The starting design was a 73-residue minibinder modelled against an anaphase-promoting complex subunit 4 WD40 domain-containing protein from the grass family (Poaceae), possibly a single domain of that protein.

Target: MAVHPRGDGVIIAFPNGCRLYRWTSQEREEPHKLALKSNEEALMGLKGVGLQLAVSFNGEGSVFATGGVDGHLRVFKWPGPAMEPFLTEADTKTSIKDLTFSSDEKFLAVIRSSSPCTVWNLQSSEVVANLPREAGEIFGFCRFSNKTDSSHILFVTVTAMQGDYGKIISWNTTSWTKIGSKKITREAISAFAVSPDGALLAM

Starting design: GEEVFVFRVPLKYKDELMKELRKNPSKAKIFYAKPANGGKLAFIFVIIESDDEEEIKKIEKVLEKIAKKIEKS

Computed backbone of the complex, before any changes:
Amino acid sequence: MAVHPRGDGVIIAFPNGCRLYRWTSQEREEPHKLALKSNEEALMGLKGVGLQLAVSFNGEGSVFATGGVDGHLRVFKWPGPAMEPFLTEADTKTSIKDLTFSSDEKFLAVIRSSSPCTVWNLQSSEVVANLPREAGEIFGFCRFSNKTDSSHILFVTVTAMQGDYGKIISWNTTSWTKIGSKKITREAISAFAVSPDGALLAM
Amino acid sequence: GEEVFVFRVPLKYKDELMKELRKNPSKAKIFYAKPANGGKLAFIFVIIESDDEEEIKKIEKVLEKIAKKIEKS
Repeated sequence: MAVHPRGDGVIIAFPNGCRLYRWTSQEREEPHKLALKSNEEALMGLKGVGLQLAVSFNGEGSVFATGGVDGHLRVFKWPGPAMEPFLTEADTKTSIKDLTFSSDEKFLAVIRSSSPCTVWNLQSSEVVANLPREAGEIFGFCRFSNKTDSSHILFVTVTAMQGDYGKIISWNTTSWTKIGSKKITREAISAFAVSPDGALLAM
Repeated sequence: GEEVFVFRVPLKYKDELMKELRKNPSKAKIFYAKPANGGKLAFIFVIIESDDEEEIKKIEKVLEKIAKKIEKS
């Protein structure tokens, strides 16, 4: 599920695809009323595509992205009447586990089940980085640092295929080089997964 | 299949709406979320597993009555 940052709509993942619930500008101008939606809009690009495991808006709410079990990355403009993706990539051999937009709206990071973490430049629609992982490690979740932070970092969690610990790796978002890593617990990884900017992790 | 009803509400009514929803739709899954930059706004989701269109229509009418009750309070 993804909630538009200004509350303009909601995207909900179902086993067979996604549904869109959207309020008009008139409905949004009545702050004391409770507005019930029972009718969703058809999402032509997301009908029948299977379960989407990650759905997210960018910080502006101008773009959203989906990825899931079908291995298709899809990026959409919001609100678009046609709901056609302007950026797509498919790798049906891997599922998409997580995705996140940078706070400056330039980048989208994508974690797949068995691939490097891929970073897209949204303006060029090109891959700008593939962040490697060590043998025997699995990428979990990713979050960009907050826009108000001067650091411009991508945080990526990693667990060992064997064993009981994980780590968080920090990557510079200009050079896409590894800054460092820190060991964390699996509980901290779970808290990171629900954190909107990853900066709130107690590590 | 799954049917999802979505409330867009002032945050101040979240707890009262959640309380009323738990009284009426039996076995509905209910949760909420807040938009990151939506001010004092909340979204409440009512998820119902049903293939019976008549049951869905009855639940929708109950949800509409609850909304009107809270707006009057």

All structures and outcomes described here were computed, and binding was never measured. The binder's first strand ran alongside a target strand, with backbone hydrogen bonds from V6 to target K37 and from R8 to target A35. Its sheet covered a largely nonpolar surface including target M1, V3, V10, I12, F14, Y21 and W23. The loop from A36 to G38 hydrogen-bonded to the backbone of target P5, and the second helix reached target K33, L34 and S38. Below, residues belong to the binder unless marked as the target's. Each variant was built on and compared with the parent, meaning the best design up to that point.

R8→K altered a first-strand arginine that lay against target W23 and R28 and hydrogen-bonded to the backbone of target G7 and A35. The mutation was predicted to be tolerated, with no real change in rank, and the parent was kept. Lysine gave up those contacts but bonded to the backbone of target E27, suggesting that another long, positive side chain could find its own partner here.

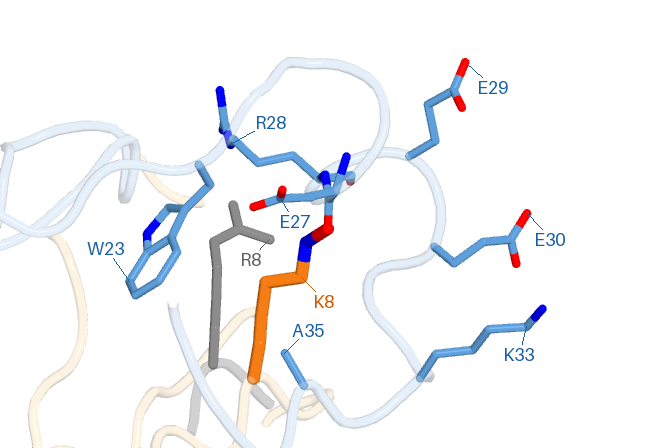
R8→K near target W23, E27, R28 and A35, with the old side chain in gray, the new one in orange and target residues in blue. These views use one predicted model apiece and draw its polar contacts as dashes; the discussion ignores those that don't recur across predictions.

R8→V/P35→Y/E71→Y changed the same arginine, a loop proline resting on target V3 and G7, and a second-helix glutamate that contacted target K33 and L34. This variant ranked far worse. V8 and Y71 only grazed the target, Y35 lay against target R6 and G7, and the binder shifted, losing the backbone bond from V6 to target K37. Removing polar anchors may have contributed, but no single mutation could be blamed.

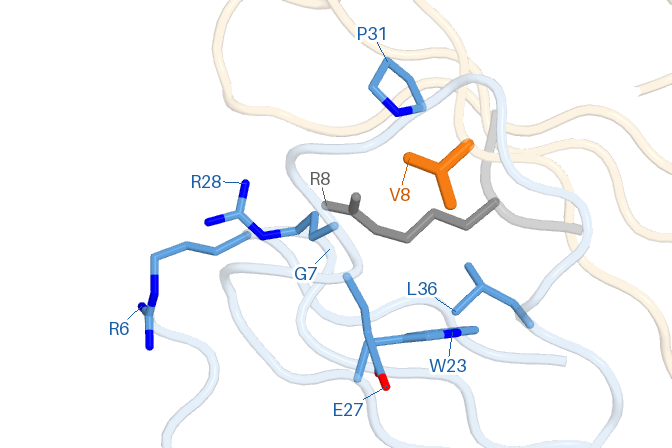
R8→V, shown with target G7, W23, R28 and P31.

V6→I/G38→A/F45→I involved a first-strand valine on target Y21 and W23, a loop glycine bonded to target P5, and a third-strand phenylalanine on target M1, V10 and I12. The combination was predicted to be advantageous and became the parent. I6 kept the valine's contacts and added target V10, while A38 met target R6. The smaller I45 retained only target M1, and nearby I47 gained target F14. The nonpolar surfaces may have fitted together more closely, although the individual contributions were not separated.

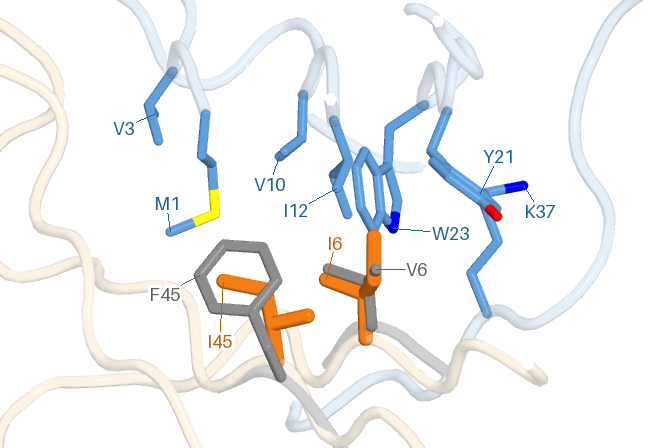
V6→I and F45→I, shown with target M1, V10, I12, Y21 and W23.

In I6→M/A33→G/L63→I, the isoleucine on target V10, Y21 and W23 was replaced along with second-strand and second-helix residues that only brushed target V3 and L36, respectively. The resulting design ranked far below the parent. M6 spread to target R22 and S38 but lacked the backbone bond to target K37, and the binder moved, drawing E2 and V4 off target F14. Methionine and glycine both favor strands less than branched residues do, so a less orderly sheet was one possible cause.

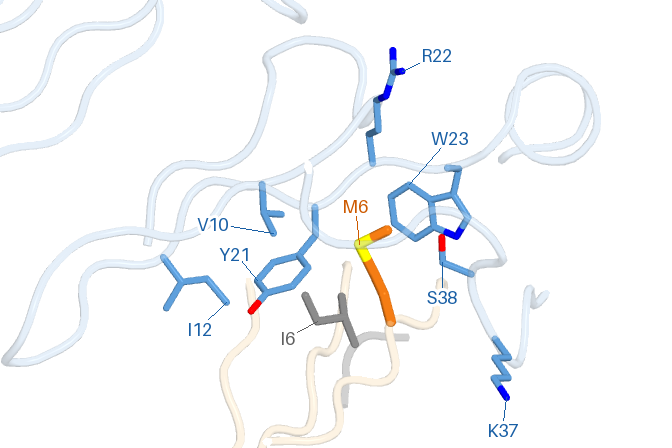
I6→M among target V10, Y21, R22, W23, K37 and S38.

A38→L enlarged the loop residue that touched target R6. It was predicted to be highly damaging. Leucine still met target R6, and the only contact lost was between F43 and target V10, which hardly explained so large an effect. A loop held against the target backbone may accommodate glycine or alanine more easily than a bulky side chain.

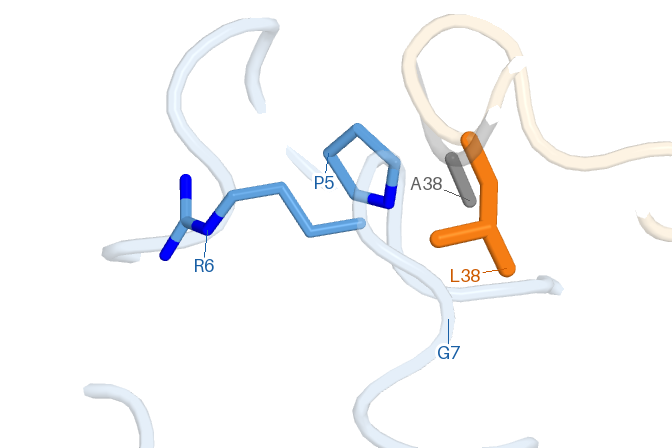
A38→L beside target P5, R6 and G7.

P35→K replaced the loop proline that sat on target V3 and G7. The variant ranked much worse. Lysine kept target V3 and hydrogen-bonded to the backbone of target P5, but farther away I6 lost both target V10 and its backbone bond to target K37. Proline's rigid ring probably helped set the shape of the loop, a role that a new hydrogen bond could not fill.

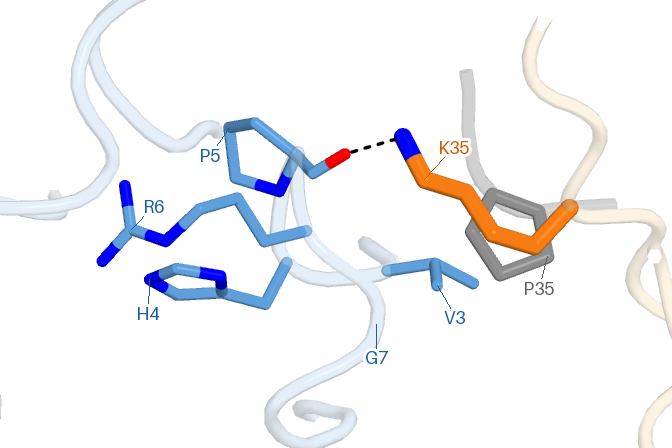
P35→K, shown with target V3, P5 and G7.

E2→D shortened a residue at the start of the first strand that lay on target F14 and formed both a backbone hydrogen bond and a salt bridge with target R19. The rank was essentially unchanged, so the parent stood. Aspartate preserved everything except the salt bridge, implying that this charge pair contributed little.

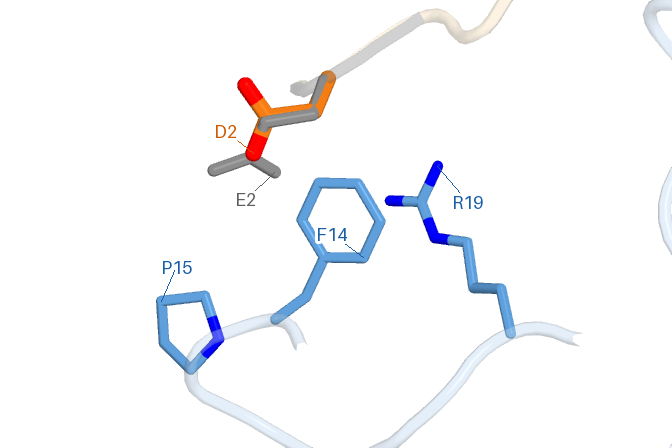
E2→D next to target F14, P15 and R19.

F7→K put a charge in place of a first-strand ring that covered target L34 and L36. This was predicted to be damaging. Lysine left both leucines for target S38, and the binder shifted, breaking the bonds from I6 to target K37 and from E2 to target R19. A flexible, charged side chain was presumably a poor partner for this hydrophobic patch.

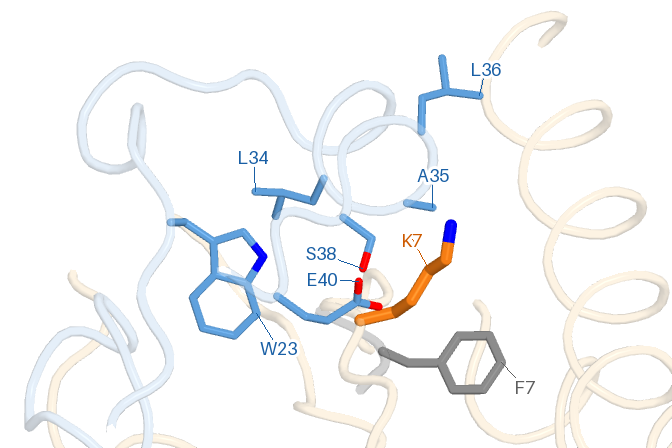
F7→K, shown with target L34, L36 and S38.

I6→E introduced an acid at the strand position that nestled against target V10, Y21 and W23 and bonded to the backbone of target K37. It ranked far worse than the parent. No reliable placement of the binder emerged, so new contacts could not be assigned. The likely reason was the cost of stripping water from a carboxylate to bury it among nonpolar side chains.

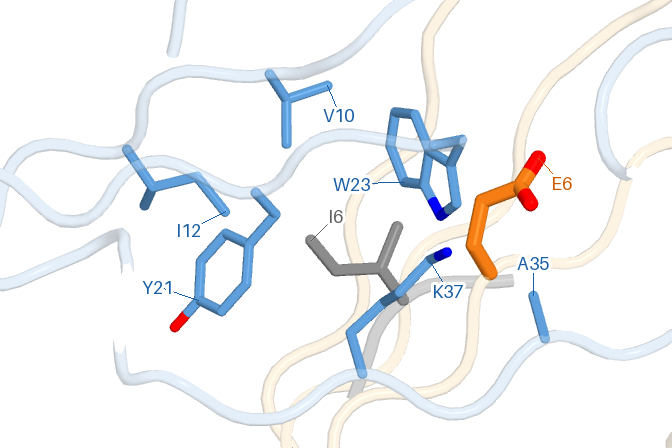
I6→E, shown with target V10, Y21, W23 and K37.

E2→Y exchanged the glutamate that contacted target F14 and R19 for an aromatic residue. This variant ranked better and was carried forward as the parent. Tyrosine kept the backbone bond to target R19 and lay against target P15 as well as F14. Aromatic rings pack well on proline and phenylalanine, and the wider contact probably outweighed a salt bridge that aspartate had already suggested was dispensable.

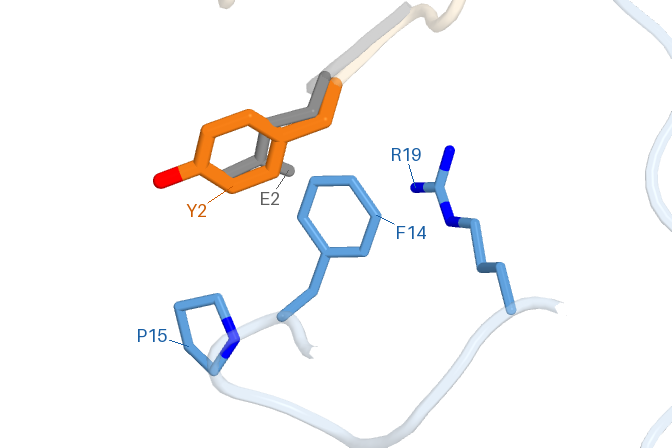
E2→Y beside target F14, P15 and R19.

A67→R lengthened a second-helix residue that had only marginal contact with target L34. The mutation was predicted to be tolerated but brought no advantage, and it was not retained. Arginine reached target L34 and A35 and hydrogen-bonded to the backbone of the former, while R8 lost its bond to target G7. These changes may have offset each other.

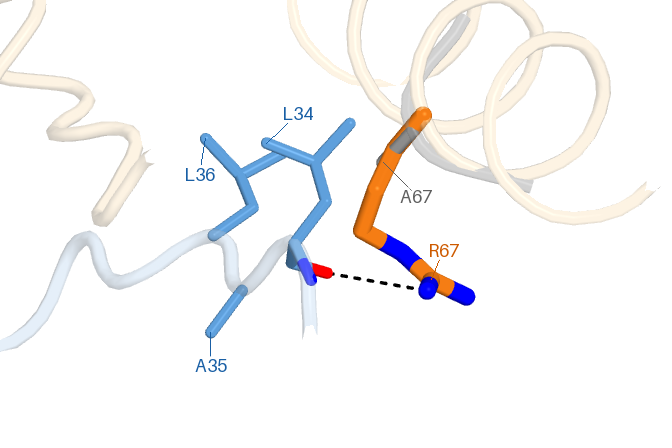
A67→R near target L34, A35 and L36.

R8→D reversed the charge of the residue that lay on target W23 and R28 and bonded to target G7 and A35. The design ranked worse. Aspartate made only glancing contacts, and V4, F5 and P10 lost target F14, S38 and K33, respectively. Together with the neutral result for lysine, this suggested a need for length, positive charge or both at a site close to acidic target residues such as E27.

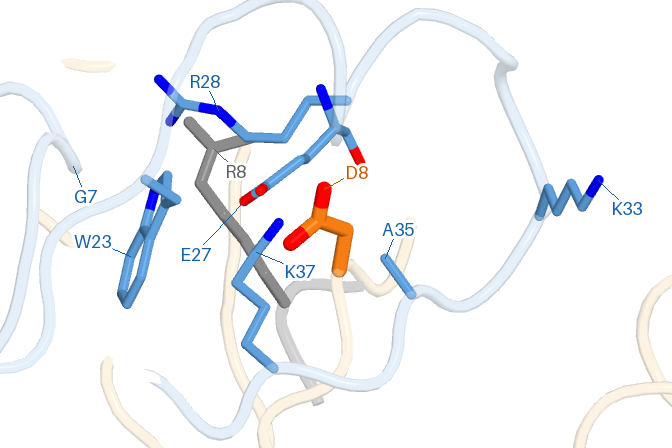
R8→D, shown with target G7, W23, E27, R28 and A35.

N37→R changed a loop residue that engaged target P5 through its backbone. It ranked level with the parent, which was kept. Arginine preserved that bond, leaned on target P5 and hydrogen-bonded to the backbone of target G59. It also came close to the positive charge of target R6, and R8 again lost target G7, which may have cancelled any gain.

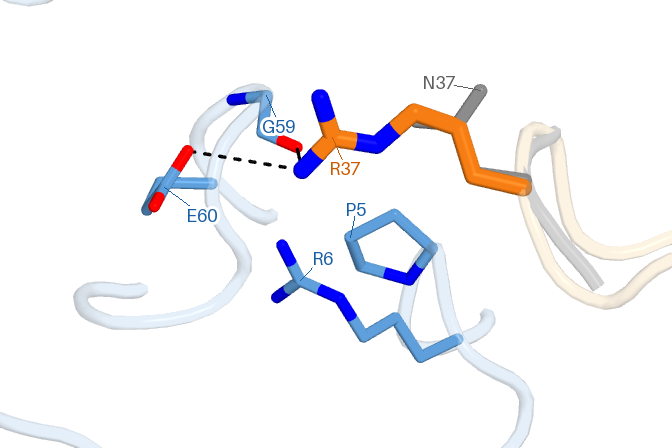
N37→R among target P5, R6 and G59.

I59→M affected a second-helix residue with no consistent target contact. Its predicted effect was neutral, and the parent remained in place. Methionine did not reach the target either, and the helix apparently accepted one hydrophobic side chain for another.

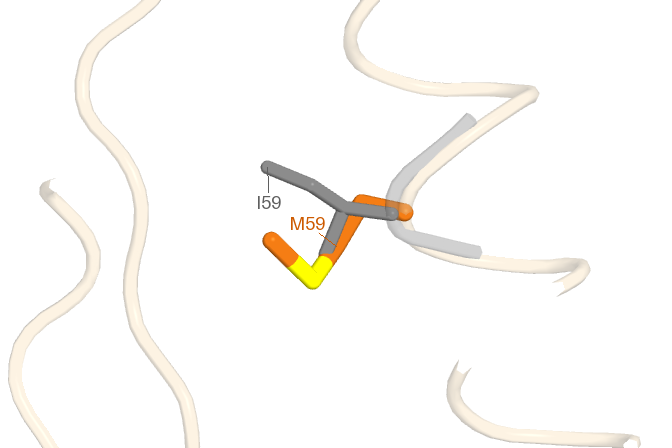
I59→M, with no target residue close enough to be drawn.

F7→W/N37→Y/E64→D combined mutations of the ring on target L34 and L36, the loop residue bonded to target P5, and a second-helix glutamate that skimmed target L36. The set was predicted to be severely damaging. W7 touched target A35 instead of the leucines, neither Y37 nor D64 held a steady contact, and the displaced binder lost its backbone bonds to target A35 and K37. Tryptophan may have been too large for the paired strands, but its effect was not isolated.

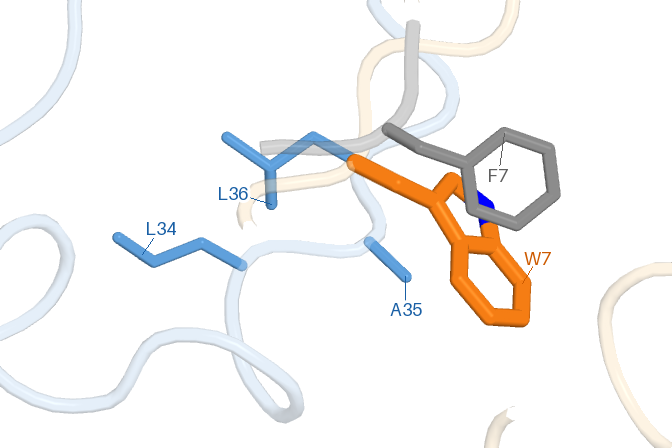
F7→W, shown with target L34, A35 and L36.

I66→Y placed an aromatic ring at a second-helix position that had no lasting contact with the target. The variant ranked below the parent. Tyrosine also stayed clear of the target, yet V4 lost target F14, F5 moved from target S38 to K37, and the backbone bond from I6 to target K37 disappeared. The effect was probably indirect, with the larger side chain disturbing the binder's own packing.

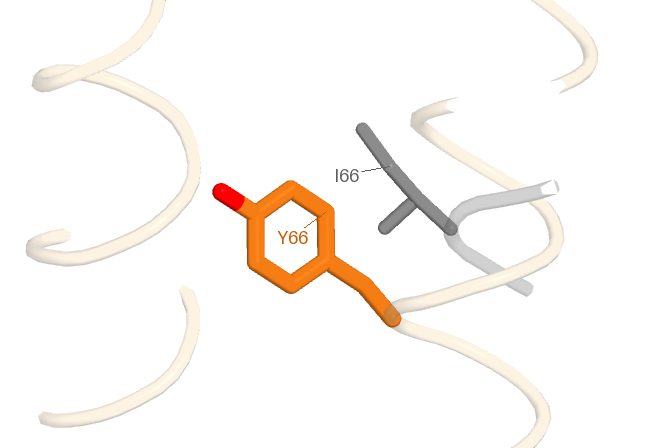
I66→Y, with no target residue near enough to be shown.

V9→A trimmed a first-strand residue that rested on target L34. The predicted damage was large. Alanine no longer held that contact, and the losses extended along the strand, separating F7 from target L36, I6 from the backbone of target K37, and F5 from target S38. The branched valine likely both covered the leucine and steadied the strand.

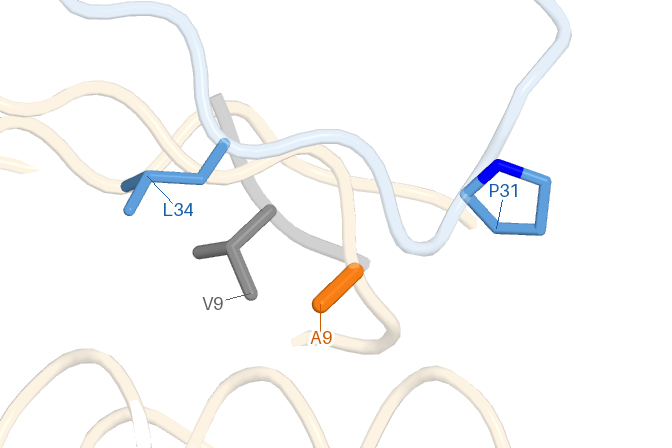
V9→A near target P31 and L34.

F7→I substituted a branched aliphatic residue for the phenylalanine spanning target L34 and L36. It ranked worse. Isoleucine reached only target L34, although F5 picked up target L36, and R8 exchanged its bond to target G7 for one to target E27. Hydrophobicity alone thus seemed insufficient, and the reach and flat shape of phenylalanine probably mattered too.

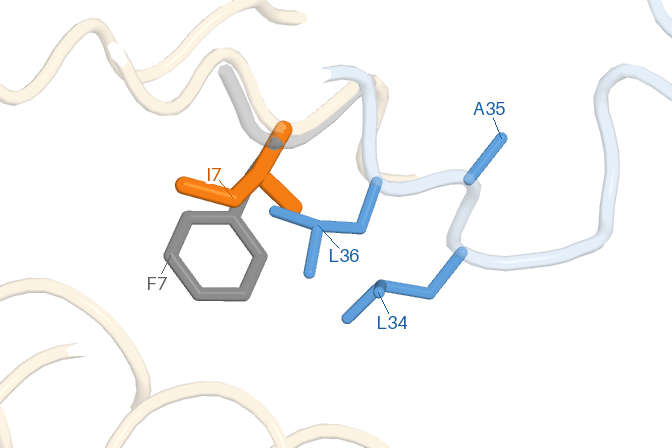
F7→I beside target L34, A35 and L36.

The best design overall carried E2→Y/V6→I/G38→A/F45→I. It ranked far better than the starting design, and its interface was predicted with confidence.

Final design: GYEVFIFRVPLKYKDELMKELRKNPSKAKIFYAKPANAGKLAFIIVIIESDDEEEIKKIEKVLEKIAKKIEKS

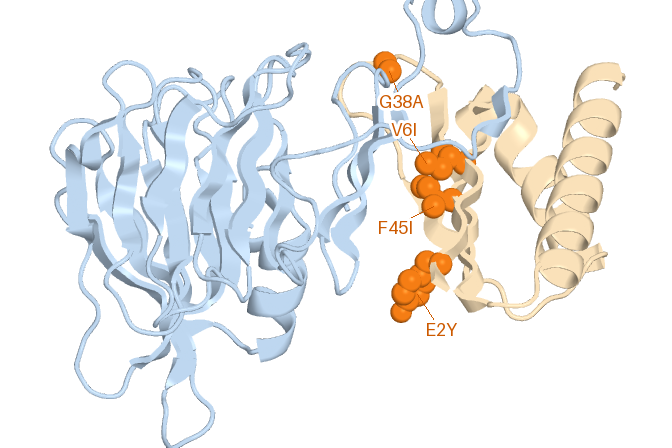
The whole final complex, with the target in pale blue, the binder in pale orange and side chains that differ from the starting design as orange spheres.

For this target, the predictions favored a binder whose first strand paired with the backbone of target A35 and K37; every variant that lost the K37 bond ranked worse. Along that strand, they favored an aromatic residue at position 2 against target F14 and P15, and a branched hydrophobic residue at position 6 against target V10, Y21 and W23. Phenylalanine at position 7 and valine at position 9 best covered the patch formed by target L34 and L36, while position 8 suited a long, positive side chain. In the loop along target V3 to G7, the preference was for proline at position 35 and a small residue at position 38. F43, I45 and I47 completed the nonpolar face, although none was tested alone.

The predictions disfavored charge at the hydrophobic positions 6 and 7, an acid at position 8, a smaller side chain at position 9, lysine in place of the loop proline, and added bulk at position 38 or at position 66, away from the interface. Additional hydrogen bonds from arginines at positions 37 and 67 brought no predicted gain.